# Nanobody variants against a HEAT repeat protein

The target is a eukaryotic phosphatase PP2A regulatory subunit A/splicing factor 3B subunit 1-like HEAT repeat domain-containing protein.

Target sequence: MVANQLYELCEAVGPEPTRAELVPAYVRLLRDNEAEVRIAAAGKVTKFCRILSPDLAIQHTLPCVKELSSDSSQHVRSALASVIMGMALVLGKEATIEQLLPIFLSLLKDEFPDVRLNIISKLDQVN

Starting nanobody (VHH): EVQLVESGGGLVQPGGSLRLSCAASGFPAIFSVESWVRQAPGKGLEWIGRITTEGSTLYNPSLKSLVTISRDNSKNTLYLQMNSLRAEDTATYYCAKLVLLGITKSKTVILDIYWGQGTTVTVSS

Backbone model:
Amino acid sequence: MVANQLYELCEAVGPEPTRAELVPAYVRLLRDNEAEVRIAAAGKVTKFCRILSPDLAIQHTLPCVKELSSDSSQHVRSALASVIMGMALVLGKEATIEQLLPIFLSLLKDEFPDVRLNIISKLDQVN
Amino acid sequence: EVQLVESGGGLVQPGGSLRLSCAASGFPAIFSVESWVRQAPGKGLEWIGRITTEGSTLYNPSLKSLVTISRDNSKNTLYLQMNSLRAEDTATYYCAKLVLLGITKSKTVILDIYWGQGTTVTVSS
């Protein structure tokens, strides 16, 4: 189940300080010149944040998420929309309200229906 | 796809030493973290240590004096050297590879993990 998969990933990676060594590499993927790379990285960004501490995710990954919400590629924004609801559980209430909520609202107002539909479908799962 | 095959397990006497191998095949990873993890009978997974693509190692503090992780890049093989083995080191030993970035002919792989099938080490008189 989901908890078991996360446990196996964390056990393979090791303690949180060694997980932080992955941050520069993942940030580079989130900012790659090729949209296909950014799409793939954006789609995994919440999983990546789960293996970091909330502080590291807020400090290093969240600025990249904000950039991705305005990415020129609708497919990057759509990939982000599919995972961003899960980031609230990772970052905690204060960061969610202050930093994630504006990003949610931006994606809800995205010019492309695919992006808006991805974010709307996740809101239905809140109940 | 990445395949990992552990070998070198078996029966060893207390105080002995053993070197485990993990042969990797499949697409080359641009950035990865390779780990050894063990599971004693009836217990959960215990992380032993890891080595990065750059060669940086880190170990479980409780095992640090007993283990050494190394890699032979020419053979694409990861090693675990264990010394001064005790009965409590009896376990199935797994290698794992976290691919942060890998590129195959057909796709870009990001943040994916691969496990070997394990090799059993028994420390007993």

The site is mostly helical. In the starting model, the binder's CDR3 lays L98, L100, L101, I110, L111 and I113 across a largely hydrophobic surface that includes target L9, V13, Y26, L29 and F48. Framework residues L45, W47 and W115 cover the target stretch from Y7 to P15, and R50 in CDR2 forms a salt bridge with target E21.

Structures and effects on binding are all computed, not measured. Numbering runs sequentially along each chain, with no antibody scheme, and residues belong to the binder unless assigned to the target.

## 1. F31→Y

With F31→Y, predicted affinity stays about where it was. F31 in CDR1 only grazes target L22, while the tyrosine rests against target A25. Either aromatic ring appears acceptable here, and the added hydroxyl brings no evident benefit. The starting design remains the current lead.

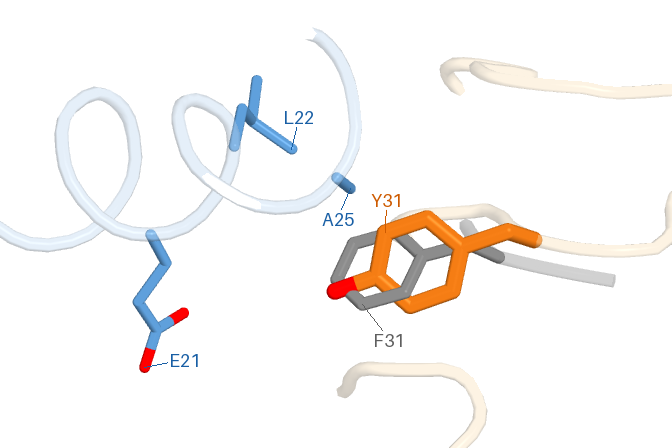
F31→Y beside target E21, L22 and A25, with the old side chain gray, the new one orange and target residues blue. Each close-up shows one of several predicted models, with close polar atoms joined by dashes; the text counts only contacts that most of the models share.

## 2. S35→G

When S35→G is applied, binding is expected to weaken. S35 in CDR1 hydrogen-bonds to the backbone of target A12, and the glycine variant cannot be placed reliably. Losing the hydroxyl is a plausible cause, as is the extra flexibility of glycine. The serine stays.

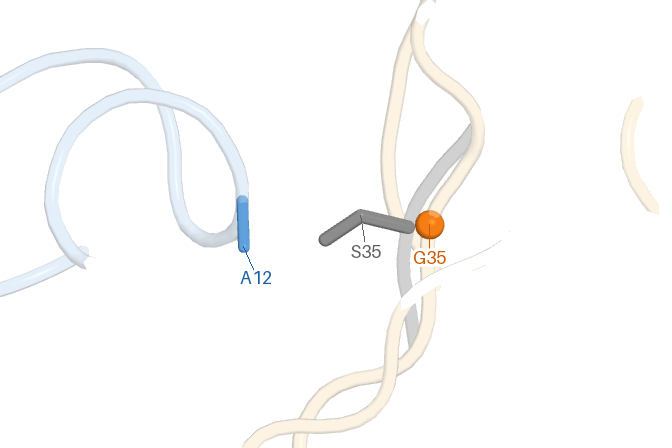
S35→G next to target A12.

## 3. L111→Y

A quick pass on L111→Y predicts much weaker binding. L111 in CDR3 lies against target K47 and F48, whereas tyrosine leaves no dependable model of the complex. Its larger, rigid ring and polar tip may not fit a space that accepts leucine. The mutation is dropped.

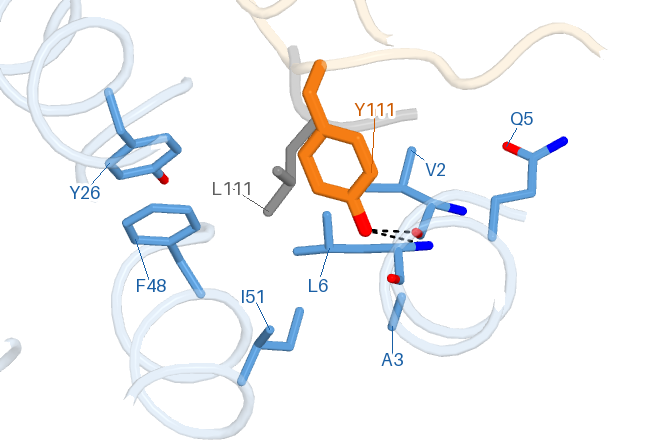
L111→Y among target residues including L6, Y26, F48 and I51.

## 4. L101→R

With L101→R, computed affinity falls sharply. L101 in CDR3 makes a nonpolar contact with target L29, and the binding geometry becomes uncertain with arginine. A long, charged side chain is probably hard to accommodate beside this hydrophobic patch. The current lead is unchanged.

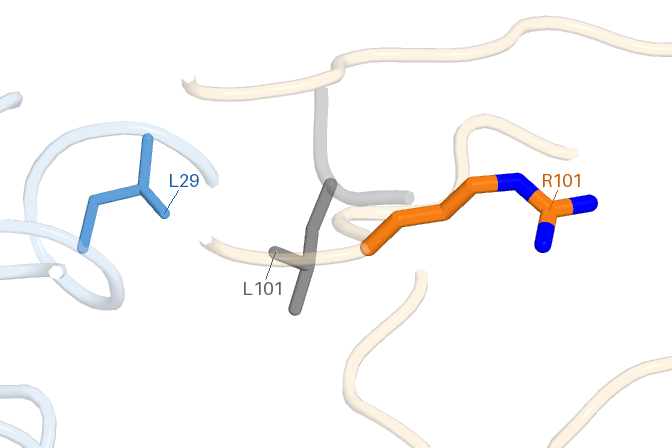
L101→R beside target L29.

## 5. L58→Y/I110→V

When L58→Y/I110→V is applied, modelled binding weakens. L58 in CDR2 only brushes target P15 and T18. I110 in CDR3 is far more engaged, touching target Y26, L29, A40 and A41 while its backbone hydrogen-bonds to target K44.

The variant has no reliable placement. The shorter valine may fill that surface less well, but its effect cannot be separated from the tyrosine's. Neither mutation is kept.

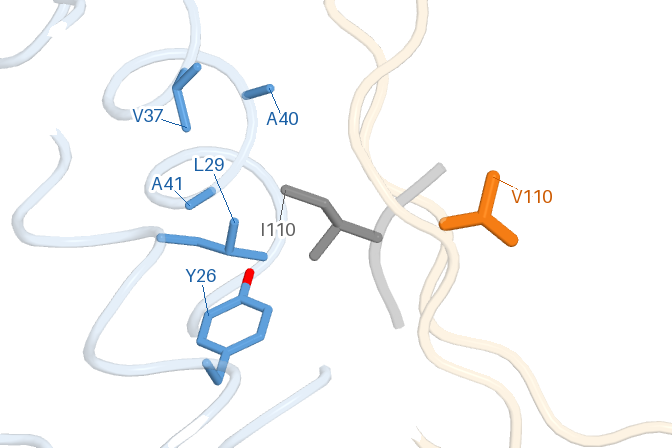
I110→V with target Y26, L29, V37, A40 and A41.

## 6. R50→N/L111→N

A quick pass on R50→N/L111→N predicts a large loss of binding. R50 leans on target T18 and pairs with target E21, while L111 meets target K47 and F48. The new contacts cannot be assigned with confidence. Asparagine offers neither arginine's charge nor leucine's nonpolar surface, so either mutation could be costly. Both are discarded.

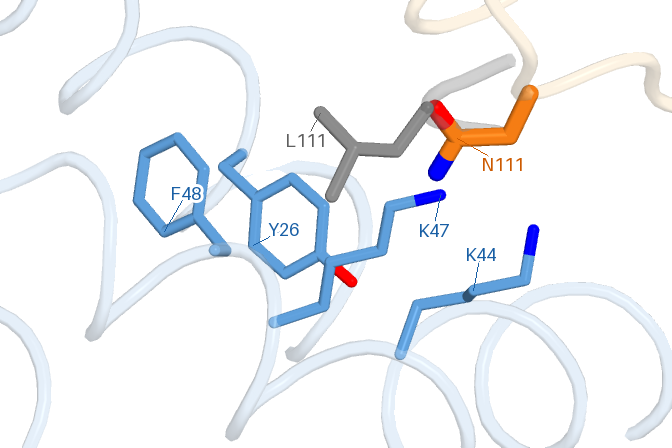
L111→N, with the variant laid onto the earlier design's pose, near target Y26, K44, K47 and F48.

## 7. G102→L

With G102→L, predicted affinity rises. G102 in CDR3 has no lasting contact, but leucine reaches target V37, and the binder shifts on the site. I30 now meets target L29, F31 meets target E21, and V33 meets target T18. In exchange, L45 leaves target E11, L101 leaves target L29, and R50 loses its salt bridge to target E21.

The added packing apparently outweighs those losses, and replacing glycine may also steady the loop. This variant becomes the current lead.

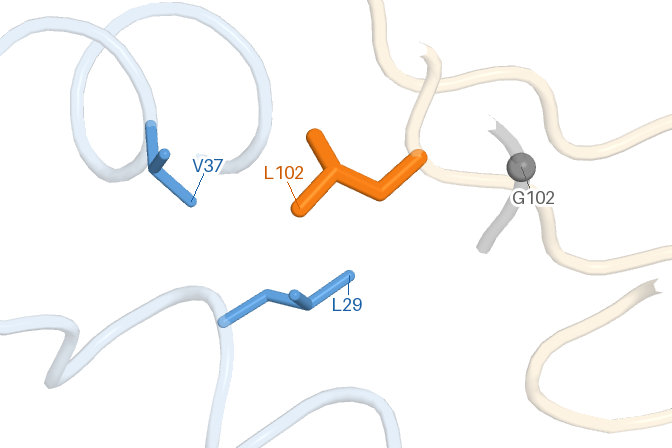
G102→L beside target L29 and V37.

## 8. S35→G/R50→L

When S35→G/R50→L is applied, the hold on the target is expected to loosen. Glycine gives up the hydrogen bond to the backbone of target A12. Leucine touches target V13 in place of R50's hydrogen bond and packing with target T18. I113 gains target L6, but W47 loses target G14 and P15, and L98 loses target V13.

S35→G was already unfavorable alone, so the share due to R50→L is unclear. The current lead stands.

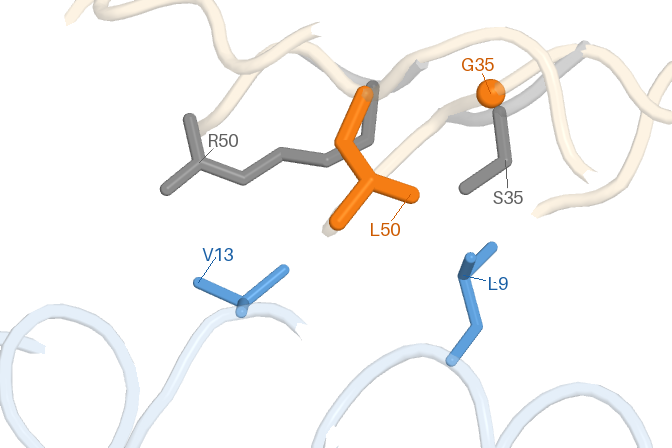
R50→L and S35→G, with the old binder laid onto the new pose, near target L9 and V13.

## 9. L111→K

A quick pass on L111→K predicts severely impaired binding. In the current lead, L111 nestles among target Y26, K47, F48 and I51, and its backbone hydrogen-bonds to target K47. Lysine yields no trustworthy arrangement. It would likely bury a positive charge in a mostly nonpolar pocket, next to a target lysine. Leucine is retained.

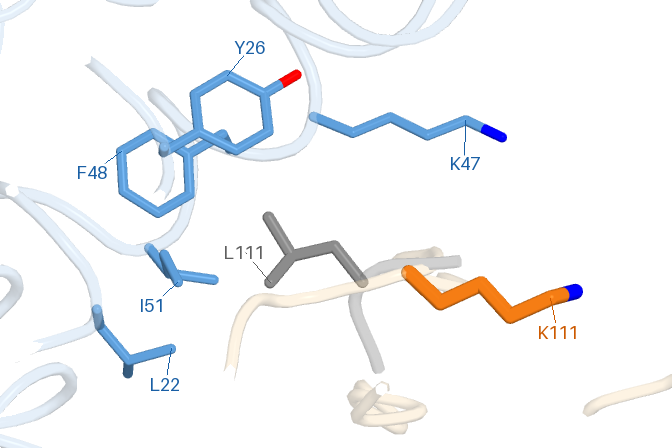
L111→K among target L22, Y26, K47, F48 and I51.

## 10. T53→M/I113→F

With T53→M/I113→F, computed affinity is essentially unchanged. Position 53 in CDR2 makes no consistent contact as either residue. In CDR3, F113 keeps isoleucine's contacts with target L9 and A12, and adds packing and a backbone-to-backbone hydrogen bond with target A3. The ring seems to fit, but the extra contacts bring the pair no net gain. Neither mutation is adopted here.

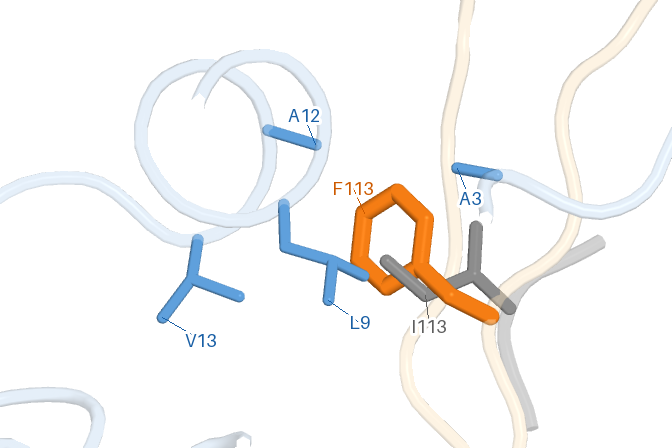
I113→F with target A3, L9, A12 and V13.

## 11. L111→Y/I113→L

When L111→Y/I113→L is applied, predicted binding weakens greatly. The current lead holds L111 in the pocket by target Y26 and F48, and I113 against target L9 and A12. The variant's position on the target is unresolved. Tyrosine at 111 did comparable harm alone and is the likelier cause, which leaves I113→L unjudged. The pair is set aside.

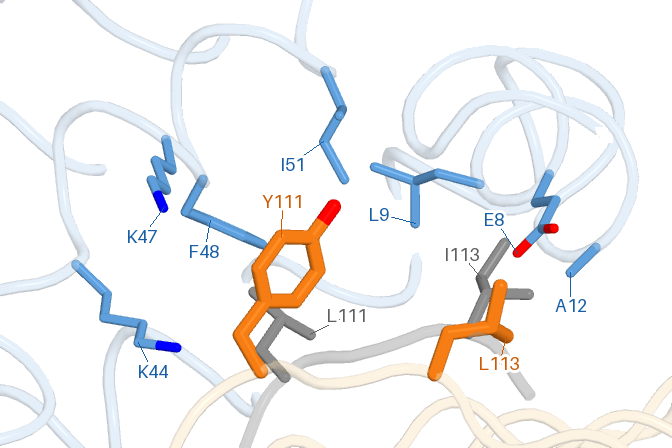
L111→Y and I113→L near target L9, A12, K47, F48 and I51.

## 12. I30→L

A quick pass on I30→L predicts little effect on binding. Both isomers let this CDR1 position rest on target L29. Elsewhere, R50 regains its salt bridge to target E21 while L98 loses touch with target V13. The branching of residue 30 seems to matter little, and the current lead keeps isoleucine.

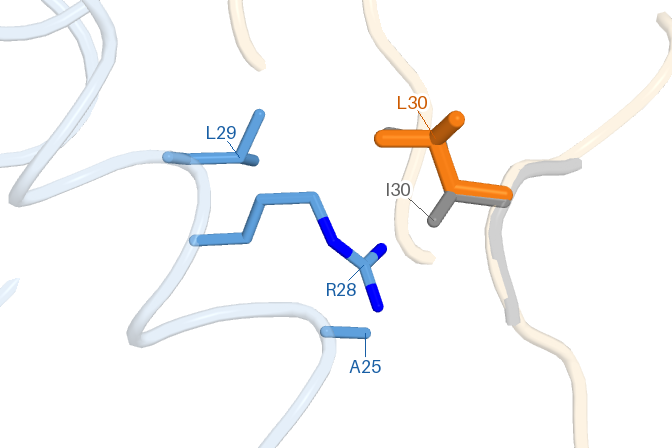
I30→L beside target A25, R28 and L29.

## 13. T52→N/T104→R

With T52→N/T104→R, modelled affinity increases. T52 in CDR2 hardly reaches target E21, whereas asparagine hydrogen-bonds to it. T104 in CDR3 has no regular partner, but arginine forms salt bridges with D32 and E34 in a target loop, despite the like charge of nearby target R28. L45 recovers target E11, R50 again pairs with target E21, and A96 meets target A12.

Both new side chains suit the acidic groups they face, so neither can take sole credit. The pair enters the current lead.

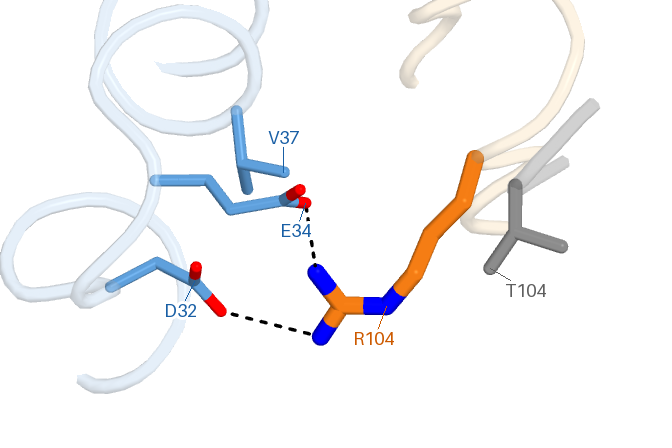
T104→R with target D32, E34 and V37.

## 14. N52→K/L111→Q

When N52→K/L111→Q is applied, binding is expected to drop steeply. Beforehand, N52 hydrogen-bonds to target E21 and L111 is surrounded by target L22, Y26, K47, F48 and I51. Afterwards, no well-defined complex emerges. A polar amide in the leucine pocket is the probable problem, in line with the other replacements at 111, although the lysine may contribute. Neither is carried forward.

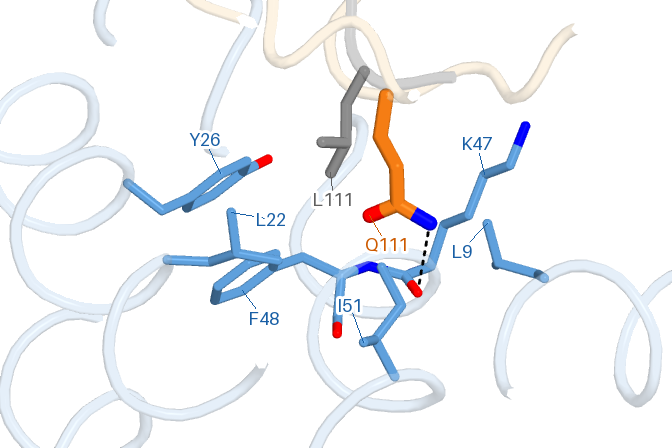
L111→Q among target L9, L22, Y26, K47, F48 and I51.

## 15. T53→M/L58→E

A quick pass on T53→M/L58→E predicts stronger binding. Neither new CDR2 residue holds a stable contact: position 53 stays free, and glutamate gives up leucine's packing against target P15. Elsewhere, F31 gains target A25 and I113 loses target A12. S35 moves its hydrogen bond from the backbone of target A12 to that of target V13, and also packs against that valine.

Contacts at the mutated positions do not explain the gain, and neither mutation is tested alone. Both join the current lead.

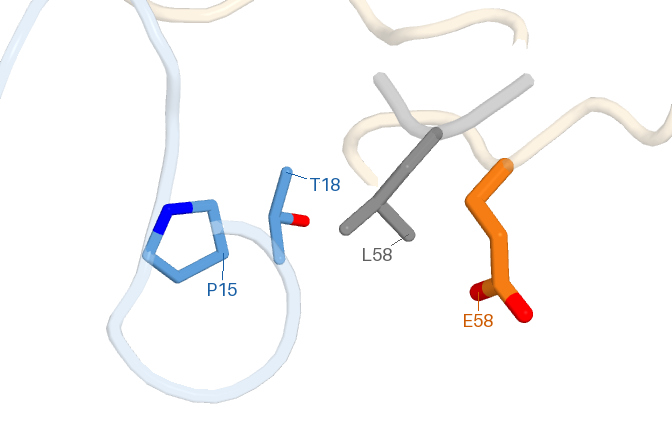
L58→E near target P15 and T18.

## 16. I113→Y

With I113→Y, predicted affinity falls. I113 now sits among target L9, C10, V13 and I51, while tyrosine reaches only target A12. S35 and W47 lose their hydrogen bonds to the backbone of target V13, and S35 loses its packing there too.

Phenylalanine was tolerated alongside T53→M in variant 10, so size alone is an incomplete explanation. The hydroxyl, or the changed seating of this position, may be responsible. Isoleucine stays.

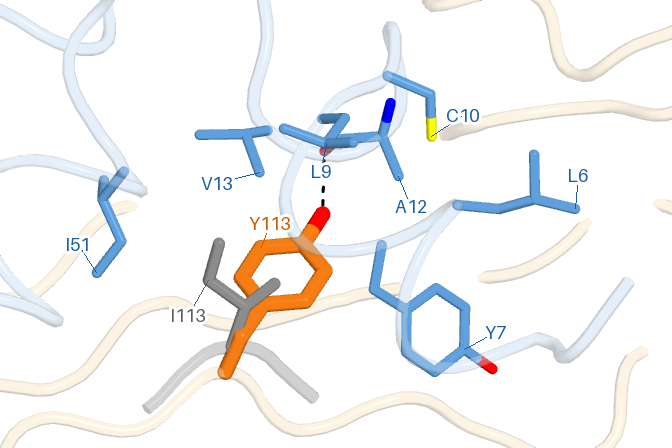
I113→Y among target residues including L9, C10, A12, V13 and I51.

## 17. L98→D

When L98→D is applied, computed binding becomes far weaker. L98 in CDR3 lies against target V13, L22 and I51, and the aspartate variant has no convincing fit. A short, charged side chain would probably shed water here without finding a polar partner. The mutation is rejected.

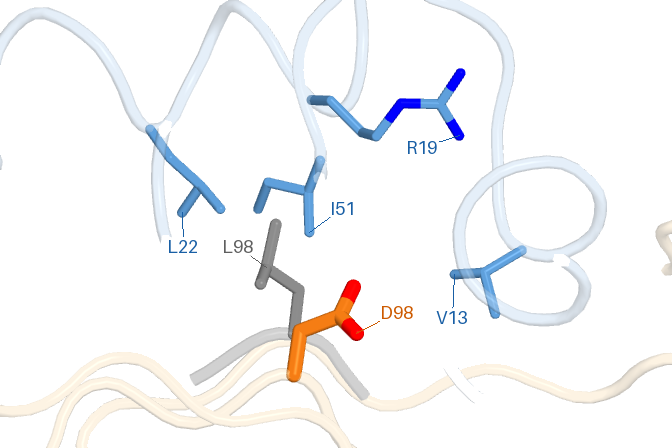
L98→D with target V13, R19, L22 and I51.

## Final design

The best design overall is variant 15, which carries T52→N/T53→M/L58→E/G102→L/T104→R. It is predicted to bind far better than the start, and its interface is modelled with confidence.

Final sequence: EVQLVESGGGLVQPGGSLRLSCAASGFPAIFSVESWVRQAPGKGLEWIGRINMEGSTEYNPSLKSLVTISRDNSKNTLYLQMNSLRAEDTATYYCAKLVLLLIRKSKTVILDIYWGQGTTVTVSS

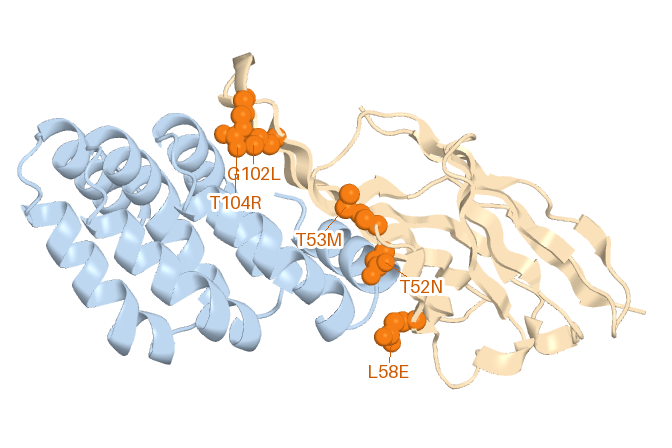
The whole final complex, with the target pale blue, the binder pale orange and side chains that differ from the start as orange spheres.

## What this target wants from a binder

The predictions favor an aliphatic CDR3 spread over the target's helices. L111 fills the pocket lined by target L22, Y26, F48 and I51, and L98 and I113 cover the adjoining surface around target V13. L100 and L102 extend the patch to target L29 and V37. In the final model, V109 holds the contacts with target L29, A40, A41 and K44 that initially belong to I110. Nonpolar I30 and F31 in CDR1 tolerate close substitutes, while framework L45, W47 and W115 add further packing.

Around this core, the models favor matched polar groups. A small hydroxyl at 35 bonds to the target backbone, R50 and N52 face target E21, and R104 faces target D32 and E34. N52 and R104 are supported only as a pair, as are M53 and E58, whose benefit appears indirect.

The predictions argue most strongly against aspartate at 98, arginine at 101 and every tested replacement of L111, of which tyrosine and lysine are tried alone. Glycine at 35 and tyrosine at 113 carry smaller but clear penalties. Overall, they favor keeping the core nonpolar and closely fitted, and placing interface charges where the target offers an opposite one.